# Mutating a minibinder against a Pcc1-like subunit

The target is the KEOPS complex Pcc1-like subunit from a Thermoproteota archaeon.

Target sequence: MEVTLSITIRIEGERSLIERIRNALLPDFISTILDDNVEIRGRKAVWKINLAAETISRLRAITNSMLRAISLALEIENILEGMEKDLNNKLNK

Starting binder sequence: SLEEEFLEFAYERADNVWDNFPPNVDVELTFTFERDGGEPLRVLSAALGVLSSRATPEEREARRAEFEEEFREKVQ

A model of the two together, with the target as the first chain:
């Protein structure tokens, strides 16, 4: 008996944000994911990432790694935005 | 069973997204279980839509219930 297990991670957000996190992460995951694509919808973008494995253990491992990386990238972007705002405030009265 | 183990995996991942993703993105996870365990071939696909920070605990439970019902219906 053969089993194929897969997950599609679909992430929608502001286009520039989606493009930045994808560019940052994809080189690290290109050999791990089945494939991915980005659909541009005006100021929004939709990033779909396909993962597959023959066991739940392997699927869990690659999915956990990918979701953690995306979450961290989003956190980093929030920090960078905050630093930019702080700098702008110091330059203005 | 493998089906039950896959369901637990799906819930684990949904909870992670609900707890850890900020509101400026919408995340949806689609889980696909393909099984060649006899005839006819069973292909199971169910979407567990997750809006990380916008889902209330009640919405999370309702979506989980909908996903489980869909998954079990398709497995039969």
């Amino acid at each position: 008996m053969e089993v194929t297990l897969s997950i599609t991670i679909r992430i929608e957000g502001e286009r520039s944000l989606i493009e930045r996190i994808r560019n940052a992460l994809l080189p690290d995951f290109i050999s791990t994911i089945l494939d991915d694509n980005v659909e541009i919808r005006g100021r929004k973008a939709v990033w779909k990432i396909n993962l597959a494995a023959e066991t739940i253990s392997r699927l869990r491992a690659i999915t956990n790694s990918m979701l953690r990386a995306i979450s961290l990238a989003l956190e980093i972007e929030n920090i960078l935005e905050g630093m930019e705002k702080d700098l702008n405030n110091k330059l203005n009265k | 069973s493998l089906e039950e183990e896959f369901l637990e995996f799906a819930y684990e991942r949904a909870d992670n997204v609900w707890d850890n993703f900020p509101p400026n993105v919408d995340v949806e996870l689609t889980f696909t279980f393909e099984r060649d365990g006899g005839e006819p071939l069973r292909v199971l696909s169910a979407a567990l839509g997750v809006l990380s920070s916008r889902a209330t605990p009640e919405e999370r439970e309702a979506r989980r219930a909908e996903f489980e019902e869909e998954f079990r219906e398709k497995v039969q």

All structures and binding effects here are model predictions, and experiments might show otherwise.

## Mutant 1

The starting binder is the incumbent, meaning the best design so far. What does L29V, in its first strand, do to binding?

The mutation is predicted to diminish binding. Leucine rests against I7 and I9 on the target's strand, whereas valine only grazes target I7, T8, I9 and L67. Binder F9 picks up target I7, but binder V25 loses target I11. Valine suits strands, yet it is probably too short to fill this hydrophobic space. The incumbent stays.

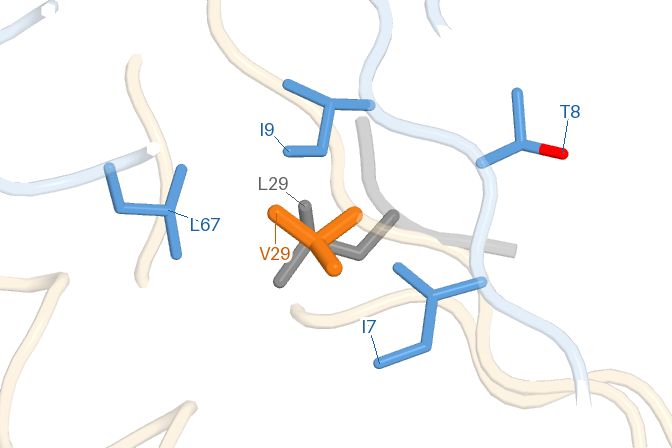
L29V beside target I7, T8, I9 and L67, with the old side chain gray, the new one orange and target residues blue. Only one of the repeated predictions is pictured each time, with dashes for its possible hydrogen bonds; the text counts only contacts that most of the models share.

## Mutant 2

How does F21H fare in the loop after the binder's first helix?

It is predicted to be neutral. Phenylalanine lies against L67, I70, S71 and L74 on a target helix, while the more polar histidine makes no lasting contact. Binder N24 gains target L17, binder F6 loses target I56, and binder N20 loses its backbone hydrogen bond to target S71. The contacts do not explain why these losses cost so little. F21 is retained.

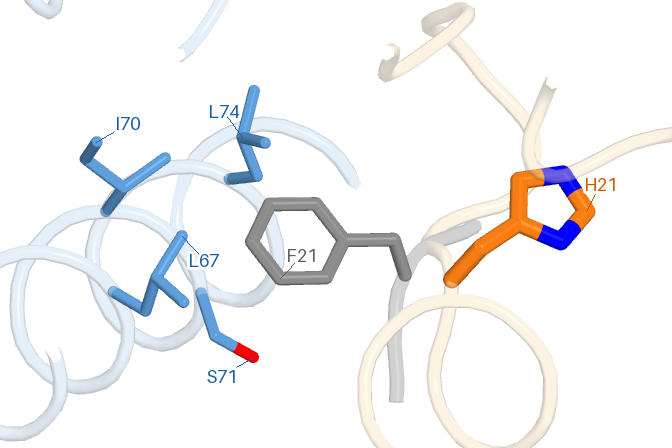
F21H with target L67, I70, S71 and L74.

## Mutant 3

What follows from L2N, at the start of the binder's first helix?

Computed binding hardly moves. Leucine touches target V3 and I56, but the polar asparagine merely brushes I56, and the hydrogen bond from binder N20 to target S71 disappears. Hydrophobic contact at this end of the helix may contribute little. The incumbent keeps L2.

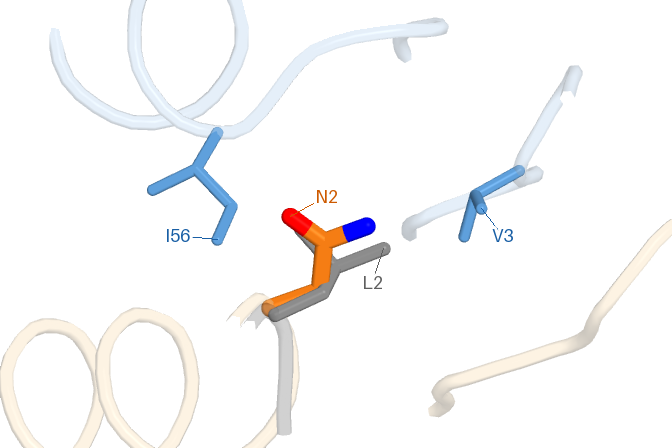
L2N with target V3 and I56.

## Mutant 4

What is the effect of R13Q, partway along the binder's first helix?

R13Q is predicted to boost binding. Arginine contacts target T63 and hydrogen-bonds to target N64. Glutamine preserves both interactions and also nestles against target I7 and L67. Binder N16 now reaches L67 too, although binder E5 loses target I56, the bond between binder N20 and target S71 goes, and binder D36 sits near the like-charged target E2.

A shorter, uncharged side chain plausibly fits better beside these hydrophobic residues while still satisfying N64. This mutant becomes the incumbent.

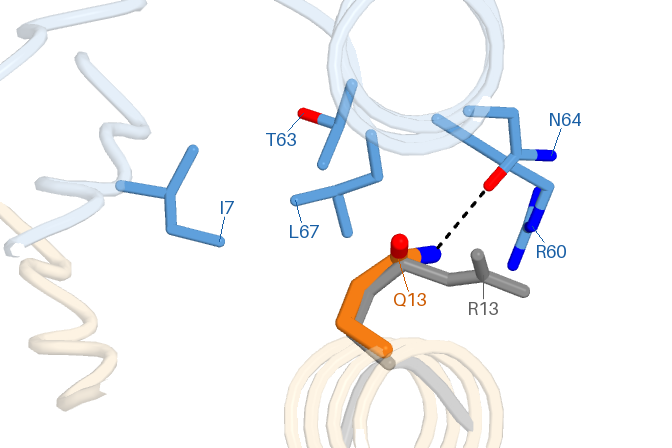
R13Q with target I7, R60, T63, N64 and L67.

## Mutant 5

What happens with D36N, in the loop after the binder's first strand?

Predicted binding stays about level. Aspartate touches target E2, placing negative charges close together, and forms a backbone hydrogen bond with it. Asparagine keeps the bond and drops both the side-chain contact and the charge pairing. Water may already screen any repulsion at this edge. D36N is not carried forward.

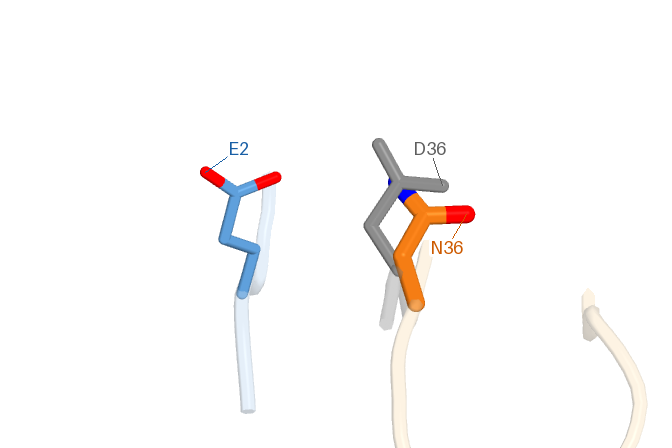
D36N with target E2.

## Mutant 6

Does reversing a charge with D26K, at the start of the binder's first strand, affect binding?

The reversal is predicted to be neutral. Aspartate lies near the similarly charged target E12, and lysine removes that pairing without forming a salt bridge. Both make a backbone hydrogen bond with target E12, which probably matters more than the side chain. Binder D36 also ceases to crowd the charge of target E2. The incumbent is unchanged.

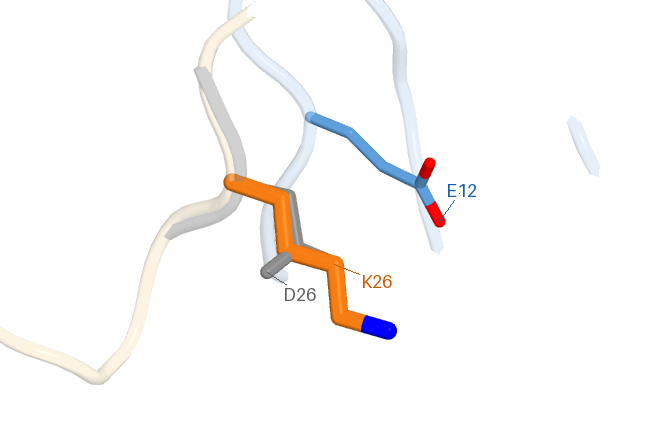
D26K with target E12.

## Mutant 7

How does the binder's first strand respond to L29M?

Computed binding is essentially unchanged. Methionine reaches target I7 and I9 just as leucine does, although binder Q13 loses target I7 and binder V17 loses target L67. Taken with the valine result, this suggests that position 29 needs a hydrophobic side chain of sufficient length, with some freedom of shape. Leucine stays.

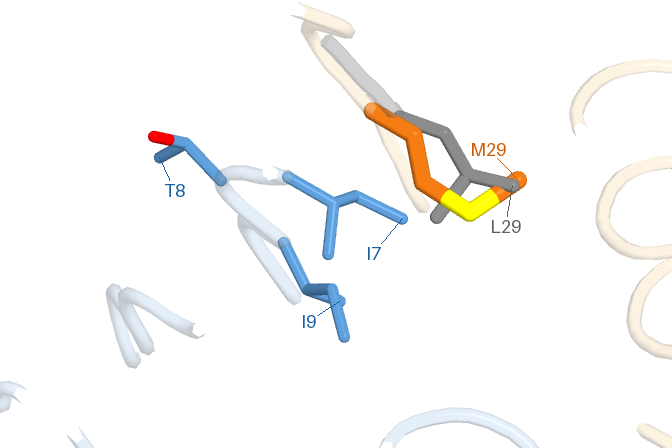
L29M with target I7, T8 and I9.

## Mutant 8

What comes of N16D, which adds a negative charge to the binder's first helix?

No appreciable change in binding is predicted. Asparagine and aspartate are nearly the same shape, and each leans on target L67. The contact presumably uses the carbon portion they share, leaving the polar tip free to meet water. The incumbent retains N16.

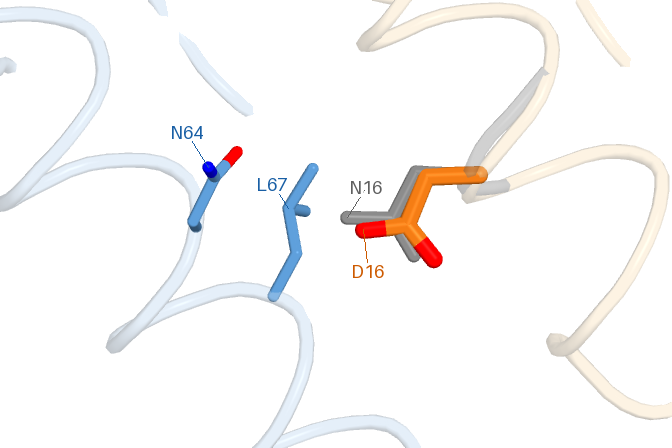
N16D with target N64 and L67.

## Mutant 9

What does F33Y do toward the far end of the binder's first strand?

It is predicted to be neutral. Phenylalanine contacts V3 and L5 on the target's strand, while tyrosine contacts only L5 and its hydroxyl finds no target partner. The like-charge pairing of binder D36 and target E2 also lapses. Contact with V3 appears dispensable at this position. The mutation is set aside.

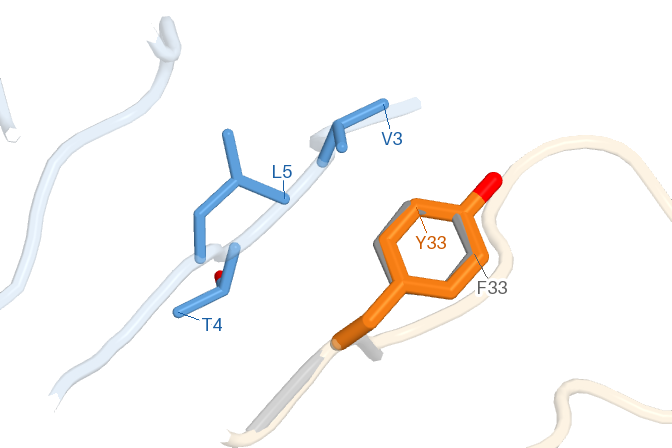
F33Y with target V3, T4 and L5.

## Mutant 10

How does E12K, in the binder's first helix, affect binding?

Computed binding remains much the same. The binder's glutamate forms a salt bridge with target R60, whereas lysine has no persistent target partner. Binder D36 again loses its like-charge pairing with target E2. Exposed salt bridges often contribute little because water competes for both charges, which may be the case here. The binder keeps E12.

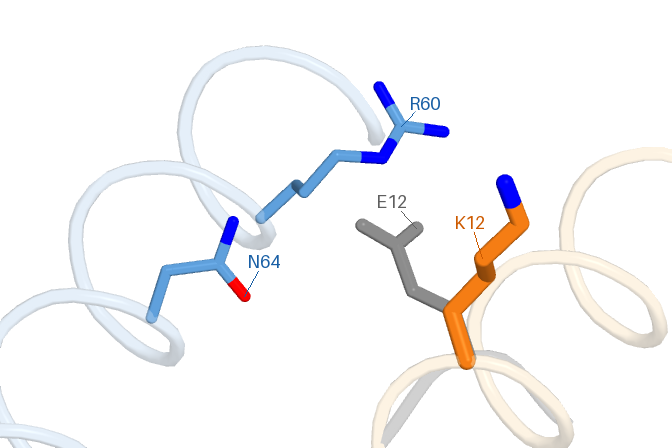
Binder mutation E12K with target R60 and N64.

## Mutant 11

What results from N24L, in the loop leading into the binder's first strand?

The mutation is predicted to leave binding about where it was. Asparagine hydrogen-bonds to target N78. Leucine gives up that bond and settles against target L17, L74, E77 and N78, while binder V25 gains contact with target E12. The added packing may simply offset the lost polar interaction. N24 remains.

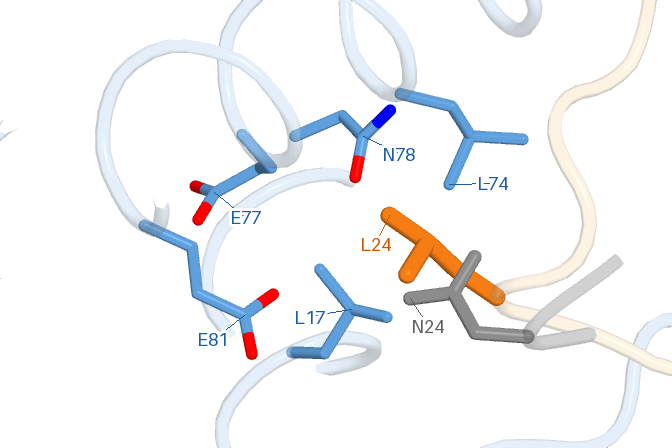
N24L with target L17, L74, E77, N78 and E81.

## Mutant 12

What is the consequence of E34K, late in the binder's first strand?

This charge reversal is predicted to be neutral. Glutamate and lysine both touch target T4 and form a backbone hydrogen bond with it. Threonine is uncharged and strand pairing runs through the main chain, so either long side chain seems adequate. The incumbent stands.

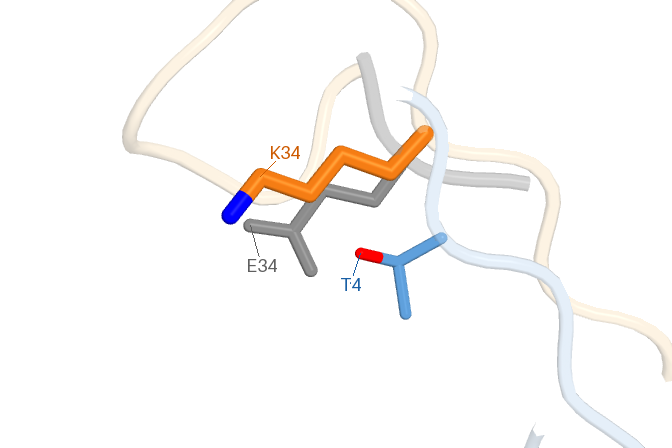
E34K with target T4.

## Mutant 13

How does L29V fare in the first strand now that the binder carries Q13?

Computed binding goes down. Leucine spans target I7 and I9, but valine holds only I7. Binder Q13 also loses target I7 and L67, and binder V17 loses L67. Some of those neighboring losses also accompany the neutral L29M, so the likelier cause is valine's shorter reach, which weakens contact with I9 in both backgrounds. L29 is kept.

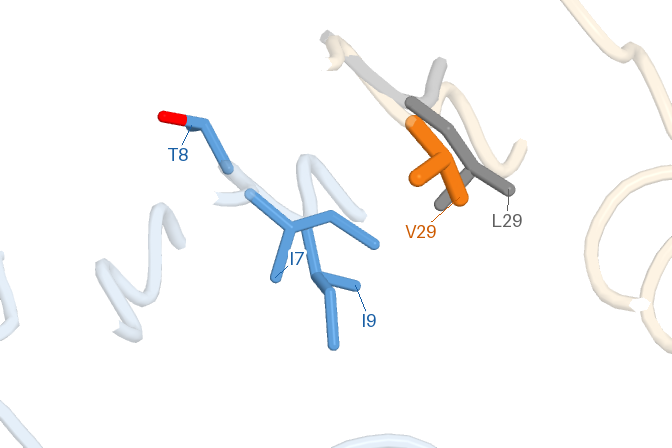
L29V with target I7, T8 and I9.

## Mutant 14

What happens when D26P places a proline at the start of the binder's first strand?

Little change in binding is predicted. The like-charge pairing with target E12 vanishes and the backbone hydrogen bond survives, presumably through the carbonyl, since proline has no amide hydrogen to donate. Binder N24 loses its bond to target N78, and binder V25 loses target I11. As with lysine, the side chain seems secondary here. D26 stays.

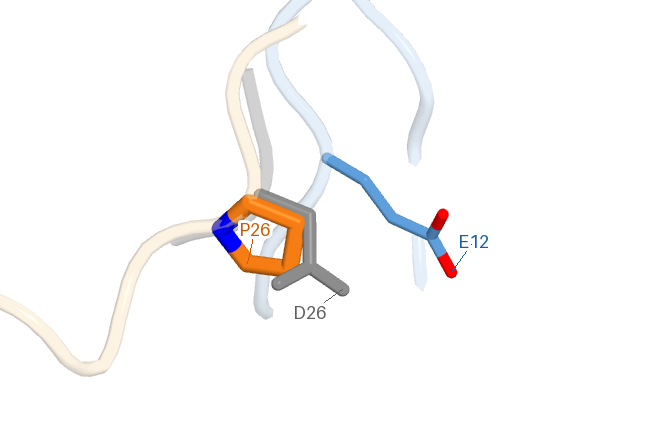
D26P with target E12.

## Mutant 15

Does V25I, in the loop just before the binder's first strand, alter binding?

It is predicted to be neutral. Valine touches both target I11 and L74, while the larger isoleucine keeps only L74, and binder N24 loses its hydrogen bond to target N78. The extra carbon brings no new contact, and this loop appears to tolerate small rearrangements. The incumbent keeps V25.

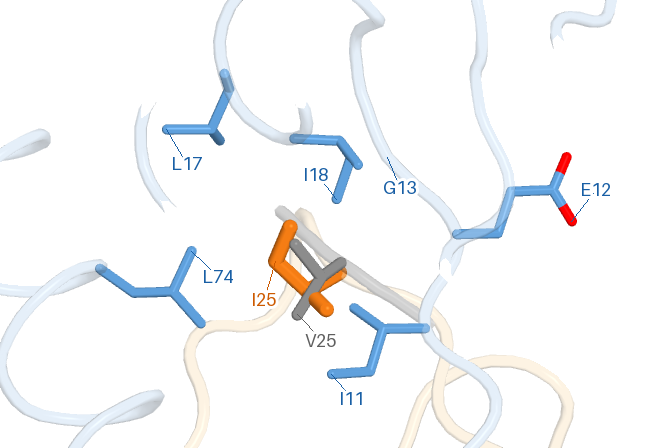
V25I with target I11, E12, G13, L17, I18 and L74.

## Mutant 16

What does V17P do within the binder's first helix?

V17P is predicted to be strongly deleterious. Valine sits against target L67, but proline makes no stable target contact. Binder Q13 also loses its packing against target I7, T63 and L67, while binder F9 gains I7 and binder L29 gains L67.

Proline cannot donate the backbone hydrogen bond that a helix needs. It probably distorts this stretch and displaces Q13, one turn away, so the damage spreads beyond the mutated residue. The incumbent stays.

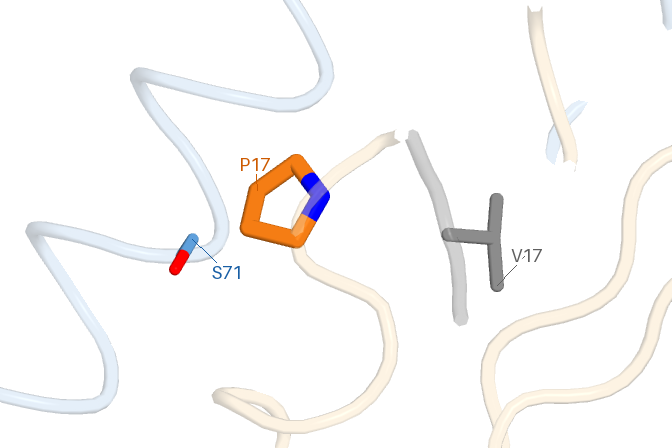
V17P with target S71, the old binder laid onto the new pose.

## Mutant 17

What is the outcome of F33M in the binder's first strand?

Computed binding goes up. Phenylalanine contacts target V3 and L5, and methionine contacts only L5. The contacts do not explain the gain, particularly as the neutral tyrosine shows the same pattern. A flexible hydrophobic side chain may fit beside L5 more comfortably than either rigid ring. This mutant, carrying R13Q/F33M, becomes the incumbent.

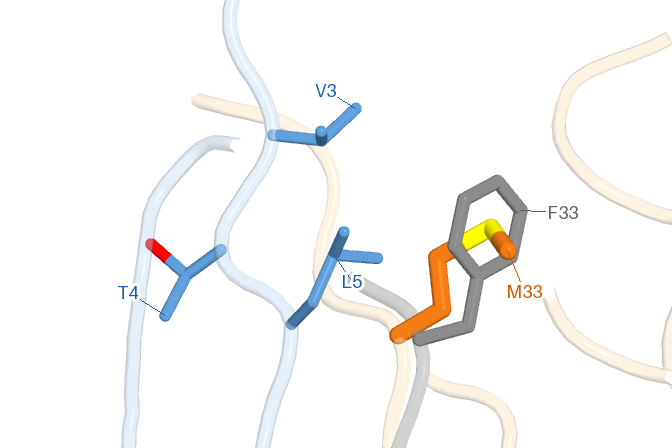
F33M with target V3, T4 and L5.

## Mutant 18

With M33 in place, how does D26P fare at the start of the binder's first strand?

The predicted effect is neutral. Proline keeps the backbone hydrogen bond to target E12, removes the like-charge pairing, and this time also rests against that residue. Binder N24 again loses its bond to target N78, and binder V25 loses target I11. Position 26 seems tolerant in this background too, and D26P is not adopted.

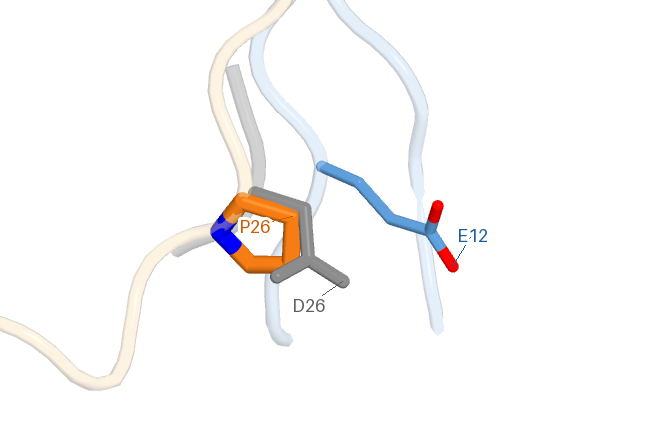
D26P with target E12.

## Mutant 19

What effect does A10G have in the binder's first helix?

Computed binding barely shifts. Neither alanine nor glycine makes a lasting target contact, although binder Q13 loses target L67. Glycine generally favors helices less than alanine does, but it is apparently tolerated here. A10 is retained.

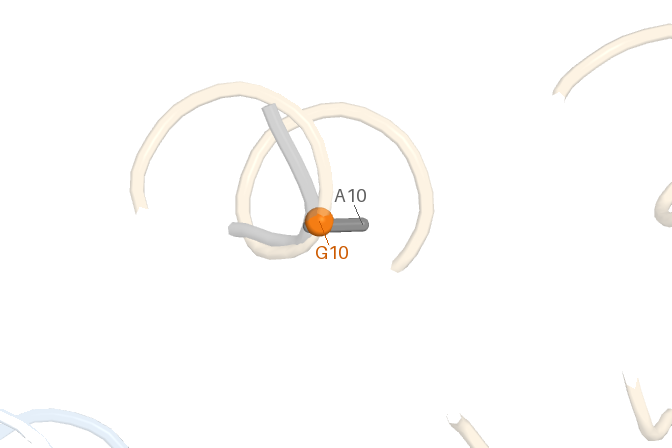
A10G, with no target residue close enough to be drawn.

## The resulting design

The best design overall is R13Q/F33M. It is predicted to bind far better than the starting binder, and its interface is modelled with confidence.

Final binder sequence: SLEEEFLEFAYEQADNVWDNFPPNVDVELTFTMERDGGEPLRVLSAALGVLSSRATPEEREARRAEFEEEFREKVQ

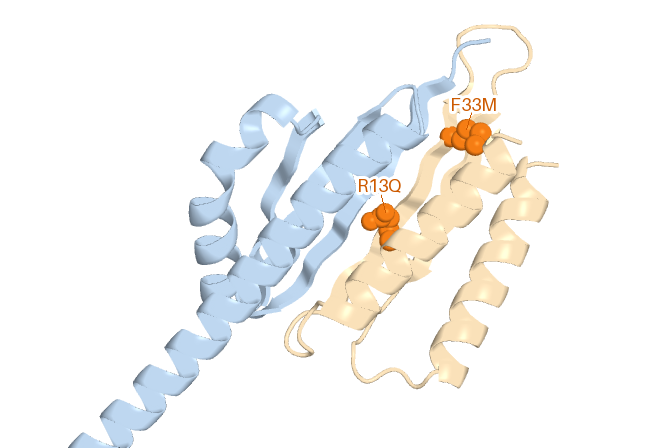
The whole final complex, with the target pale blue, the binder pale orange and the side chains that differ from the start as orange spheres.

## What this target wants from a binder

The predictions favor a strand paired along the target's strand, with a helix covering the adjacent hydrophobic surface. Binder positions 26, 28, 30, 32, 34 and 36 form backbone hydrogen bonds with target E12, R10, T8, S6, T4 and E2, respectively. Changing the charge at 26, 34 or 36 makes little computed difference.

The intervening side chains face hydrophobic partners. Position 29 favors leucine or methionine, long enough to reach target I9, and position 33 favors methionine over an aromatic ring beside target L5. In the binder's helix, position 13 favors glutamine over arginine, keeping the hydrogen bond to target N64 while fitting against target I7, T63 and L67. Binder V17 adds hydrophobic contact with L67.

Binder F6, F9 and F31 also supply hydrophobic contacts, but go untested. Binder L2, E12, F21 and N24 can each give up interactions at little predicted cost, so a visible contact need not be an essential one. The changes that the predictions argue against are shortening position 29 to valine and, above all, putting proline into the helix at position 17.